The target is a NERD domain-containing protein from Vibrio.

Target sequence: MESVLKRSNKCFSDTSDFIETHEDSKRTRVMAMDDVNNIIRQKLFNHRLAILSGFWLPLHTLSHKLETIRDTQDPNIPALIPLGLKERGHFRTCDHIVLGIIQNGHMYVLDSKLNPLHNFDYSAKIKALSTGFQDISDRTNCGRYAVNTAIQLGQALDHNPNSDLNQLVETMQRPNLMKIQREYAKYMW

Starting minibinder: MEWYRFPVTDEERFRRAVELAVRIRNRYGDYDDAIIKYYYAGDRYQLDVLITEADAARLARAL

Backbone model:
């Protein structure tokens, strides 16, 4: 009954042919930070690297907070942390999730988008990486790409904690988006 | 808030401790600074949490 009523709804007639169930919604909706944290925890449990819970950061505090986190980590153990980026302190948001990586006392931020629209100006002490896996027009899947790249990097760093991150990112296999949408939906709240 | 470390040798207790730490962190809201770090350290699991002293005591009692 609910889906039938939504099919006839006003300004969305062009999309009314598509019926979403609760499980289909999990495949495509914006992933909450708690979902990102949960999936990484489940997939990388027992890997010899530090997994830090991700949280949302206002852009104006970003570099200071990241340097503080980096400085509290054992430089001999790689660490992964999801990072939620919001527009600086004025409560406007770009709602983007990226992956923080700490290796040998250096902080890296890996963005699934290539381009300058999402290439925040990090301090010289924070190193930017990018895969380009997420299309510039994709406004919903950054969390899924962050999870996917965390898993791929986590497996590589568990194997060799001194792996060259630039090389790993350059050679990382692009995920099939529909496949990771289905897979990660199984863990979502 | 300060870093607190909880070494645990039992995998099942460790999983429950991590879940409790997650619930504690989630009470702090969107911009929380409560950070959970966990890893396998050879012969035991380590759980490091950046939280308040009161919440650290709660977590310690659960272990």
């Amino acid at each position: 009954m609910e889906s039938v009523l939504k099919r006839s709804n006003k300004c969305f007639s062009d999309t009314s042919d598509f019926i979403e169930t609760h499980e289909d919604s999990k495949r495509t909706r914006v992933m909450a930070m708690d979902d990102v944290n949960n999936i990484i925890r489940q997939k990388l449990f027992n890997h010899r690297l530090a997994i830090l819970s991700g949280f949302w950061l206002p852009l104006h505090t970003l570099s200071h907070k990241l340097e503080t986190i980096r400085d509290t980590q054992d430089p001999n153990i790689p660490a992964l942390i999801p990072l939620g980026l919001k527009e600086r302190g004025h409560f406007r948001t770009c709602d983007h999730i990226v992956l923080g990586i700490i290796q040998n006392g250096h902080m890296y931020v890996l963005d699934s988008k290539l381009n300058p629209l999402h290439n925040f100006d990090y301090s010289a002490k924070i190193k930017a990486l990018s895969t380009g896996f997420q299309d510039i027009s994709d406004r919903t899947n950054c969390g899924r790409y962050a999870v996917n790249t965390a898993i791929q990097l986590g497996q590589a760093l568990d194997h060799n904690p001194n792996s060259d991150l630039n090389q790993l990112v350059e050679t990382m296999q692009r995920p099939n988006l529909m496949k990771i949408q289905r897979e990660y939906a199984k863990y979502m709240w | 808030m300060e870093w607190y470390r909880f070494p645990v040798t039992d995998e099942e207790r460790f999983r429950r401790a991590v879940e409790l730490a997650v619930r504690i962190r989630n009470r702090y809201g969107d911009y929380d600074d409560a950070i959970i770090k966990y890893y396998y350290a050879g012969d035991r699991y380590q759980l490091d949490v950046l939280i308040t002293e009161a919440d650290a005591a709660r977590l310690a009692r659960a272990l």

All structures and effects on binding described here were computed, and none was measured.

The first candidate carried Y40N, on the binder's second strand, where Tyr40 only grazed the target's His47 and Arg48. The result was a large predicted gain, and this became the working design. Asn40 hydrogen-bonded to the backbone of target Asn46, suggesting that a short polar side chain suits this loop better than a bulky ring.

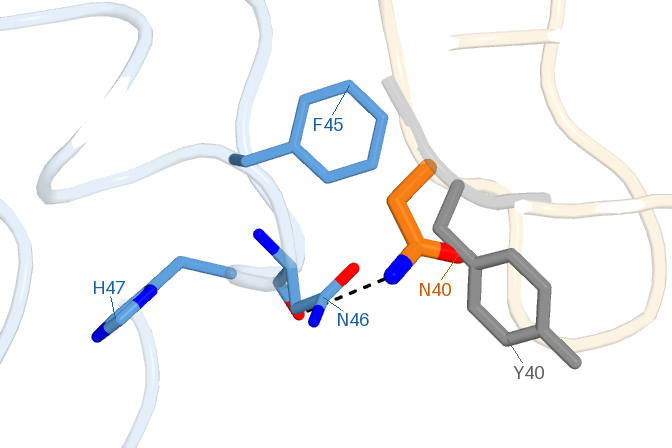
Y40N beside target Phe45, Asn46 and His47, with the old side chain in gray, the new one in orange and target residues in blue. Throughout, dashed lines are the polar contacts of just the one model drawn; the discussion ignores those that don't recur across predictions.

R15H/Y45D changed Arg15, which lay against target Phe45 from the binder's first helix, and third-strand Tyr45, which brushed target Asn46. A large predicted loss followed, and no reliable complex emerged. Shortening the arginine may have uncovered the target's ring, though either edit could have been responsible.

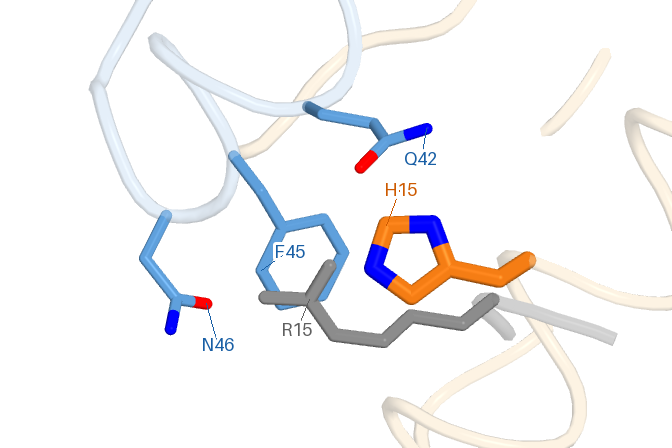
R15H near target Gln42, Phe45 and Asn46.

Next came E11A/R15V/V18A/Y38F. Binder Glu11 had hydrogen-bonded to target Asn46, Arg15 had covered target Phe45, and Val18 and Tyr38 had both leaned on target Arg41. Together the edits gave a large predicted loss. Binder Phe38 kept the tyrosine's contacts, and Ala11 and Val15 reached target Phe45, but the side-chain bond from position 11 was gone and Ala18 scarcely met target Arg41. Thinner helix packing was a plausible cause.

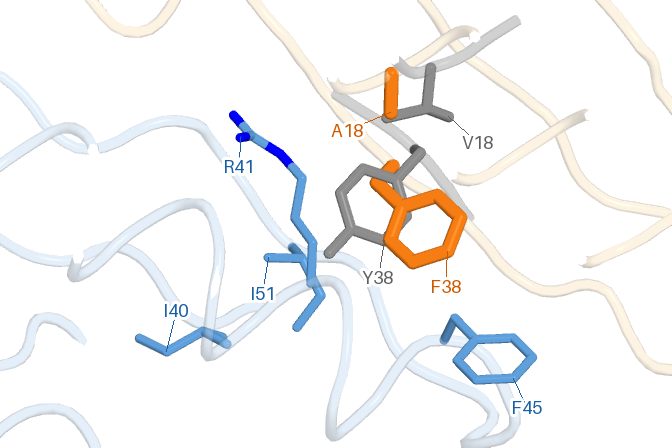
Y38F and V18A with target Ile40, Arg41, Phe45 and Ile51.

E11R/E19Q removed acidic side chains from the helix: Glu11, bonded to target Asn46, and Glu19, just within reach of target Gln42. This brought a large predicted loss. Binder Arg11 kept the bond and added packing on target Phe45, while Gln19 made no lasting contact, so the contacts offered little explanation.

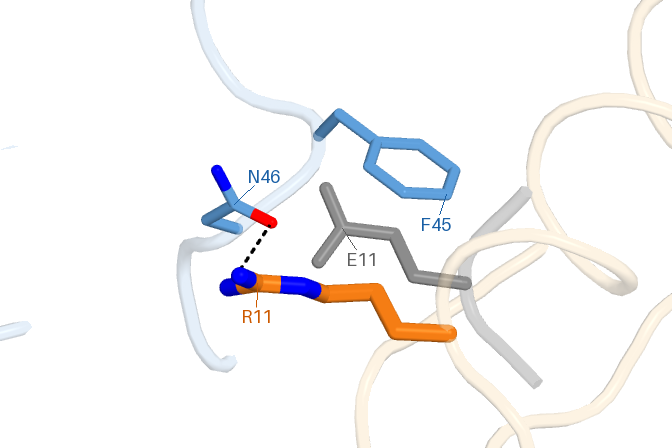
E11R next to target Phe45 and Asn46.

Y38T replaced a strand tyrosine that rested on target Arg41 and Ile51 and paired with the Ile51 backbone. It gave a predicted gain and was carried forward. Thr38 gave up the packing but kept the pairing, and binder Tyr39 and Tyr45 picked up contacts with the target's Leu49 and Phe45, respectively. A small, strand-favoring residue probably let the chains settle together better.

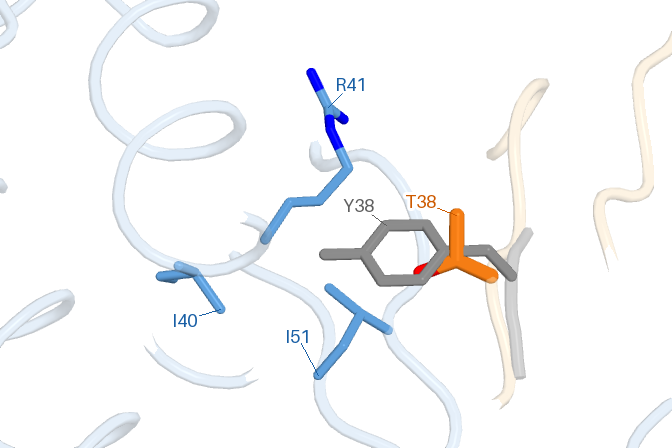
Y38T with target Ile40, Arg41 and Ile51.

N26D/T38Y/N40Y/D48N restored both strand tyrosines in place of Thr38, paired with target Ile51, and Asn40, bonded to target Asn46. Binder Asn26 had been at the fringe of target Asp34, and binder Asp48 had no regular partner. The predicted loss was large, with no dependable binding mode. Undoing both earlier gains likely contributed, as might placing one aspartate near another.

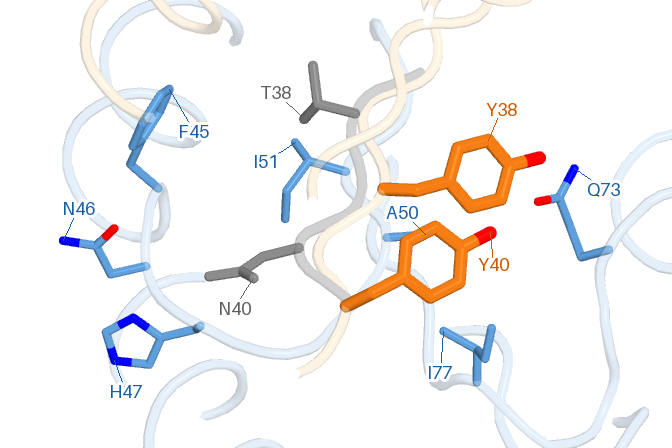
T38Y and N40Y overlaid on the earlier design's pose, near target Phe45, Asn46, His47 and Ile51.

K37I altered a strand lysine that lay across target Ala50 and Leu52 and hydrogen-bonded to target Gln73. On its own it caused a large predicted loss. Ile37 only skimmed the target strand, and binder Tyr39 and Asn40 lost contacts too. A short, branched side chain apparently could not stand in for lysine's long, flexible one.

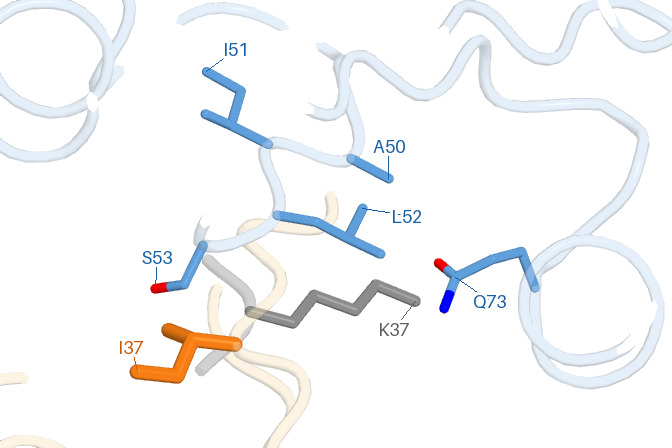
K37I facing target Ala50, Ile51, Leu52, Ser53 and Gln73.

In R15L/D33W/Y39I/N40D, the binder residues replaced were Arg15 on target Phe45, loop Asp33 loosely near target Phe55 and Lys65, Tyr39 across target Arg48 to Ala50 and Ile77, and Asn40 at target Asn46. The outcome was a large predicted loss, without a trustworthy placement. Aspartate lacks asparagine's side-chain hydrogen-bond donor and isoleucine lacks tyrosine's reach, but no one edit could be blamed.

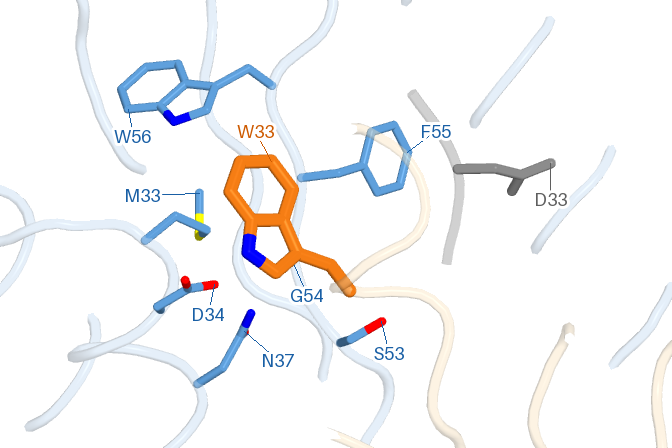
D33W superimposed on the earlier design's pose, near target Asp34, Ser53, Phe55 and Trp56.

E11N/V22S/I36N/Y39V changed helix residues Glu11, against target Phe45, and Val22, faintly touching target Arg41, along with strand residues Ile36, backbone-bonded to target Ser53, and Tyr39, in its broad contact. This candidate suffered a large predicted loss and could not be placed with confidence. Shedding nonpolar surface from both helix and strand may have weakened the fold as well as the interface.

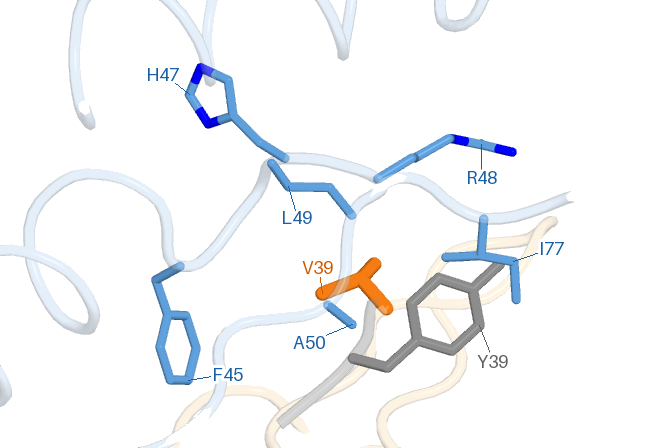
Y39V laid onto the earlier design's pose, with target Arg48, Leu49, Ala50 and Ile77.

E11R was then tried alone, with binder Glu11 now resting on target Phe45. Predicted binding was essentially unchanged, and the edit was not kept. Arg11 packed on the same ring, so the position seemed to accept a long side chain of either charge. That cast suspicion on E19Q in the earlier pair, although the background had since changed.

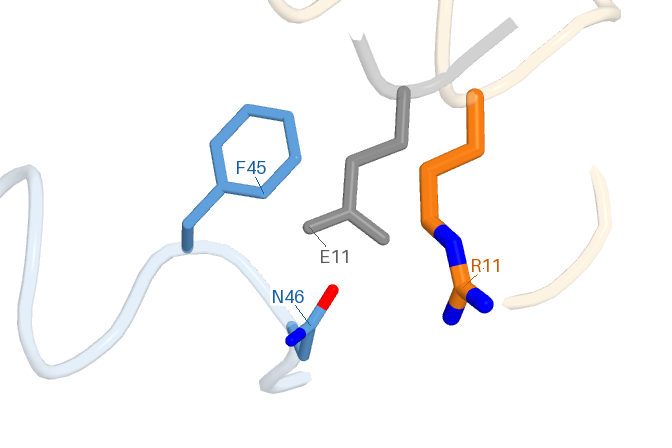
E11R alongside target Phe45 and Asn46.

Y31D/T38N exchanged loop Tyr31, in slight contact with target Phe55, and Thr38, paired with target Ile51. A large predicted loss resulted, and the model found no convincing complex. Asparagine favors a strand less than threonine does, so smallness alone may not suffice at 38, though the new charge at 31 could also have mattered.

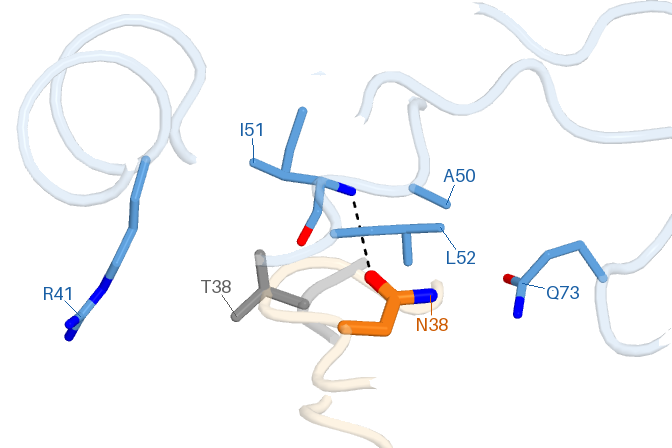
T38N among target Arg41, Ala50, Ile51, Leu52 and Gln73.

N26W/D33W/T38N/N40Y put tryptophans where binder Asn26 and Asp33 lightly met target Asp34 and Phe55, respectively, and replaced Thr38 and Asn40, bonded to the backbone of target Ile51 and Asn46. It produced a large predicted loss, with no settled pose. Giving up both favorable strand residues could account for that, leaving the tryptophans' effects unknown.

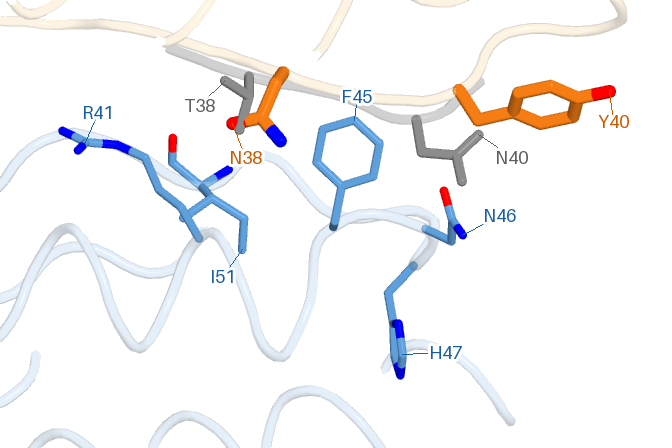
N40Y and T38N with target Arg41, Phe45, Asn46, His47 and Ile51.

D33E/A34P edited the loop leading into the binder's second strand. Asp33 had only glanced off target Phe55, Lys65 and Ile69, while Ala34 sat on target Leu52. The pair earned a predicted gain and joined the working design. Pro34 nestled among the target's Leu52, Phe55, Ile69 and Ile81, binder Asp32 formed a salt bridge with target Lys65, and Glu33 stayed peripheral. Proline probably filled this hydrophobic patch and stiffened the loop, although it was not tested alone.

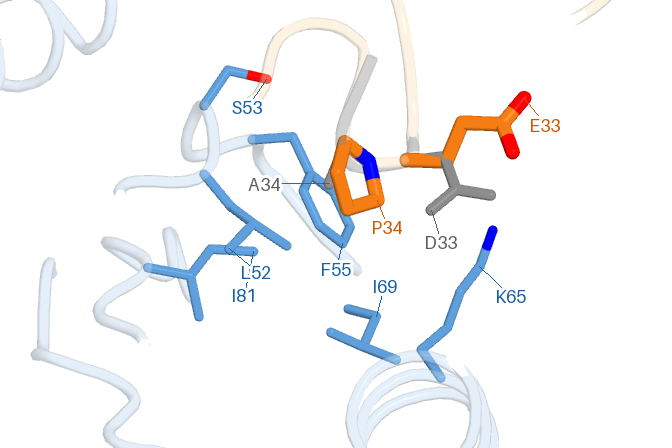
A34P and D33E with target Leu52, Phe55, Lys65, Ile69 and Ile81.

R15V/I36Y/K37M/Y39Q touched Arg15, on target Phe45, and much of the binder strand: Ile36 paired with target Ser53, Lys37 met target Leu52 and Gln73, and Tyr39 covered target Leu49, Ala50 and Ile77. There was a large predicted loss. Binder Tyr36 added a hydrogen bond to target Arg41, but Met37 could not bond to target Gln73 and Gln39 let go of target Leu49. The added bond evidently did not offset the other changes.

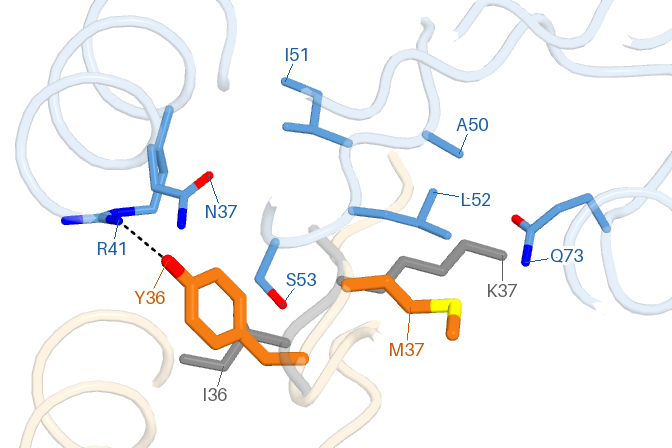
I36Y and K37M near target Arg41, Leu52, Ser53 and Gln73.

N26R/Y31A replaced binder Asn26, hardly touching target Asp34, and Tyr31, which by now hydrogen-bonded to target Asp34 and the Gly54 backbone and rested on target Phe55. The prediction stayed about level, and the working design stood. Binder Arg26 made a salt bridge with target Asp34 while Ala31 surrendered the tyrosine's bonds, so the effects may have cancelled.

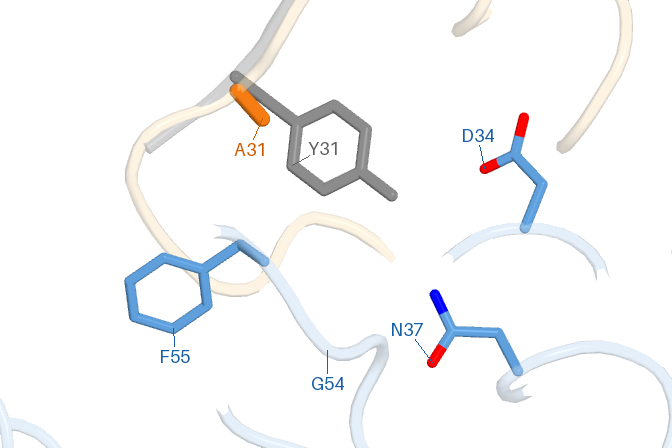
Y31A with target Asp34, Asn37, Gly54 and Phe55.

K37I returned on the proline-containing design, where binder Lys37 still contacted target Leu52 and Gln73. Again the predicted loss was large. Ile37 packed on target Leu52 but offered nothing to Gln73, and binder Pro34 and Tyr39 slipped from target Ile81 and Leu49, respectively. The missing bond was unlikely to be the whole reason, since E11R alone had lost it harmlessly; branching may have disturbed the neighbors' fit.

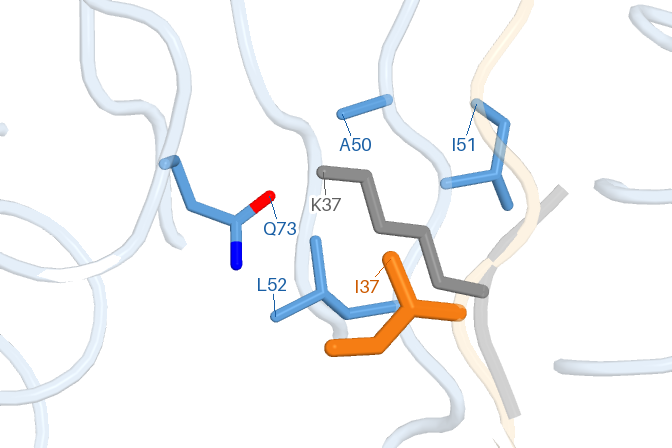
K37I against target Ala50, Ile51, Leu52 and Gln73.

N26R/Y31A/I35A/A41Y repeated the edits near target Asp34 and added changes at binder Ile35, whose backbone bonded to target Ser53, and Ala41, which just reached target Arg48. This time there was a predicted gain, and all four were kept. Binder Arg26 again paired with target Asp34, Ala35 preserved the backbone bond, and Tyr41 hydrogen-bonded to target Asp74 and lay on Ile77. Binder Tyr39 took over from Lys37 in bonding to target Gln73. Since N26R/Y31A had been neutral, the added edits probably made the difference, most plausibly by extending the interface through Tyr41.

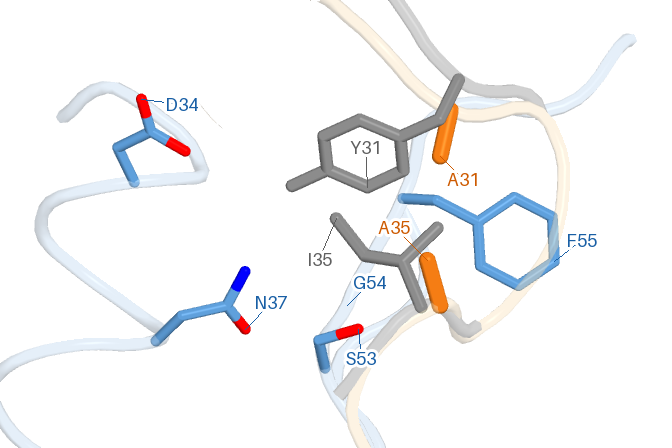
Y31A and I35A near target Asp34, Ser53, Gly54 and Phe55.

R15D/D30N/P34Q/T38P changed binder Arg15 on target Phe45, Asp30 with no stable contact, Pro34 in the hydrophobic patch, and Thr38 bonded to target Ile51. The predicted loss was large, and no credible complex formed. Proline at 38 lacks the backbone NH used in strand pairing, and glutamine at 34 would put a polar group among nonpolar ones; either could have been costly.

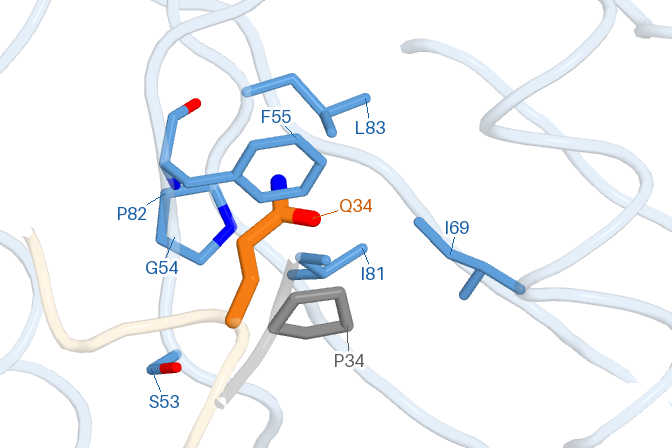
P34Q mapped onto the earlier design's pose, with target Phe55, Ile69, Ile81 and Pro82.

The best design overall combined N26R/Y31A/D33E/A34P/I35A/Y38T/Y40N/A41Y, with a confidently modelled interface and a large predicted gain over the start.

Final sequence: MEWYRFPVTDEERFRRAVELAVRIRRRYGDADEPAIKTYNYGDRYQLDVLITEADAARLARAL

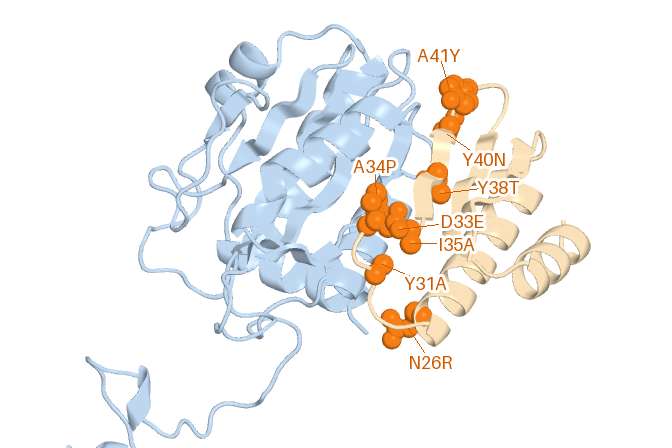
The whole final complex, with the target in pale blue, the binder in pale orange and side chains that differ from the start as orange spheres.

The predictions favor a binder that lays its residues 36 to 40 along the target's Leu49 to Ser53 strand, backbone to backbone. The best evidence is for threonine at binder 38, lysine at 37 rather than isoleucine, and asparagine at 40 to bond with the backbone of the target's Phe45 to His47 loop. More tentatively, they favor binder Pro34 in the patch formed by target Leu52, Phe55, Ile69 and Ile81, and tyrosines at binder 39 and 41 that combine packing with hydrogen bonds to target Gln73 and Asp74.

On the binder helix, the favored arrangement keeps Phe14, Arg15 and a long side chain at 11 over target Phe45, with Val18 and Val22 against target Arg41. Binder Arg26 can pair with target Asp34, though it showed no clear benefit. The predictions weigh against tyrosine at binder 38 or 40 and, from combined edits only, against asparagine or proline at 38, replacing Arg15 or Tyr39, and making position 34 polar.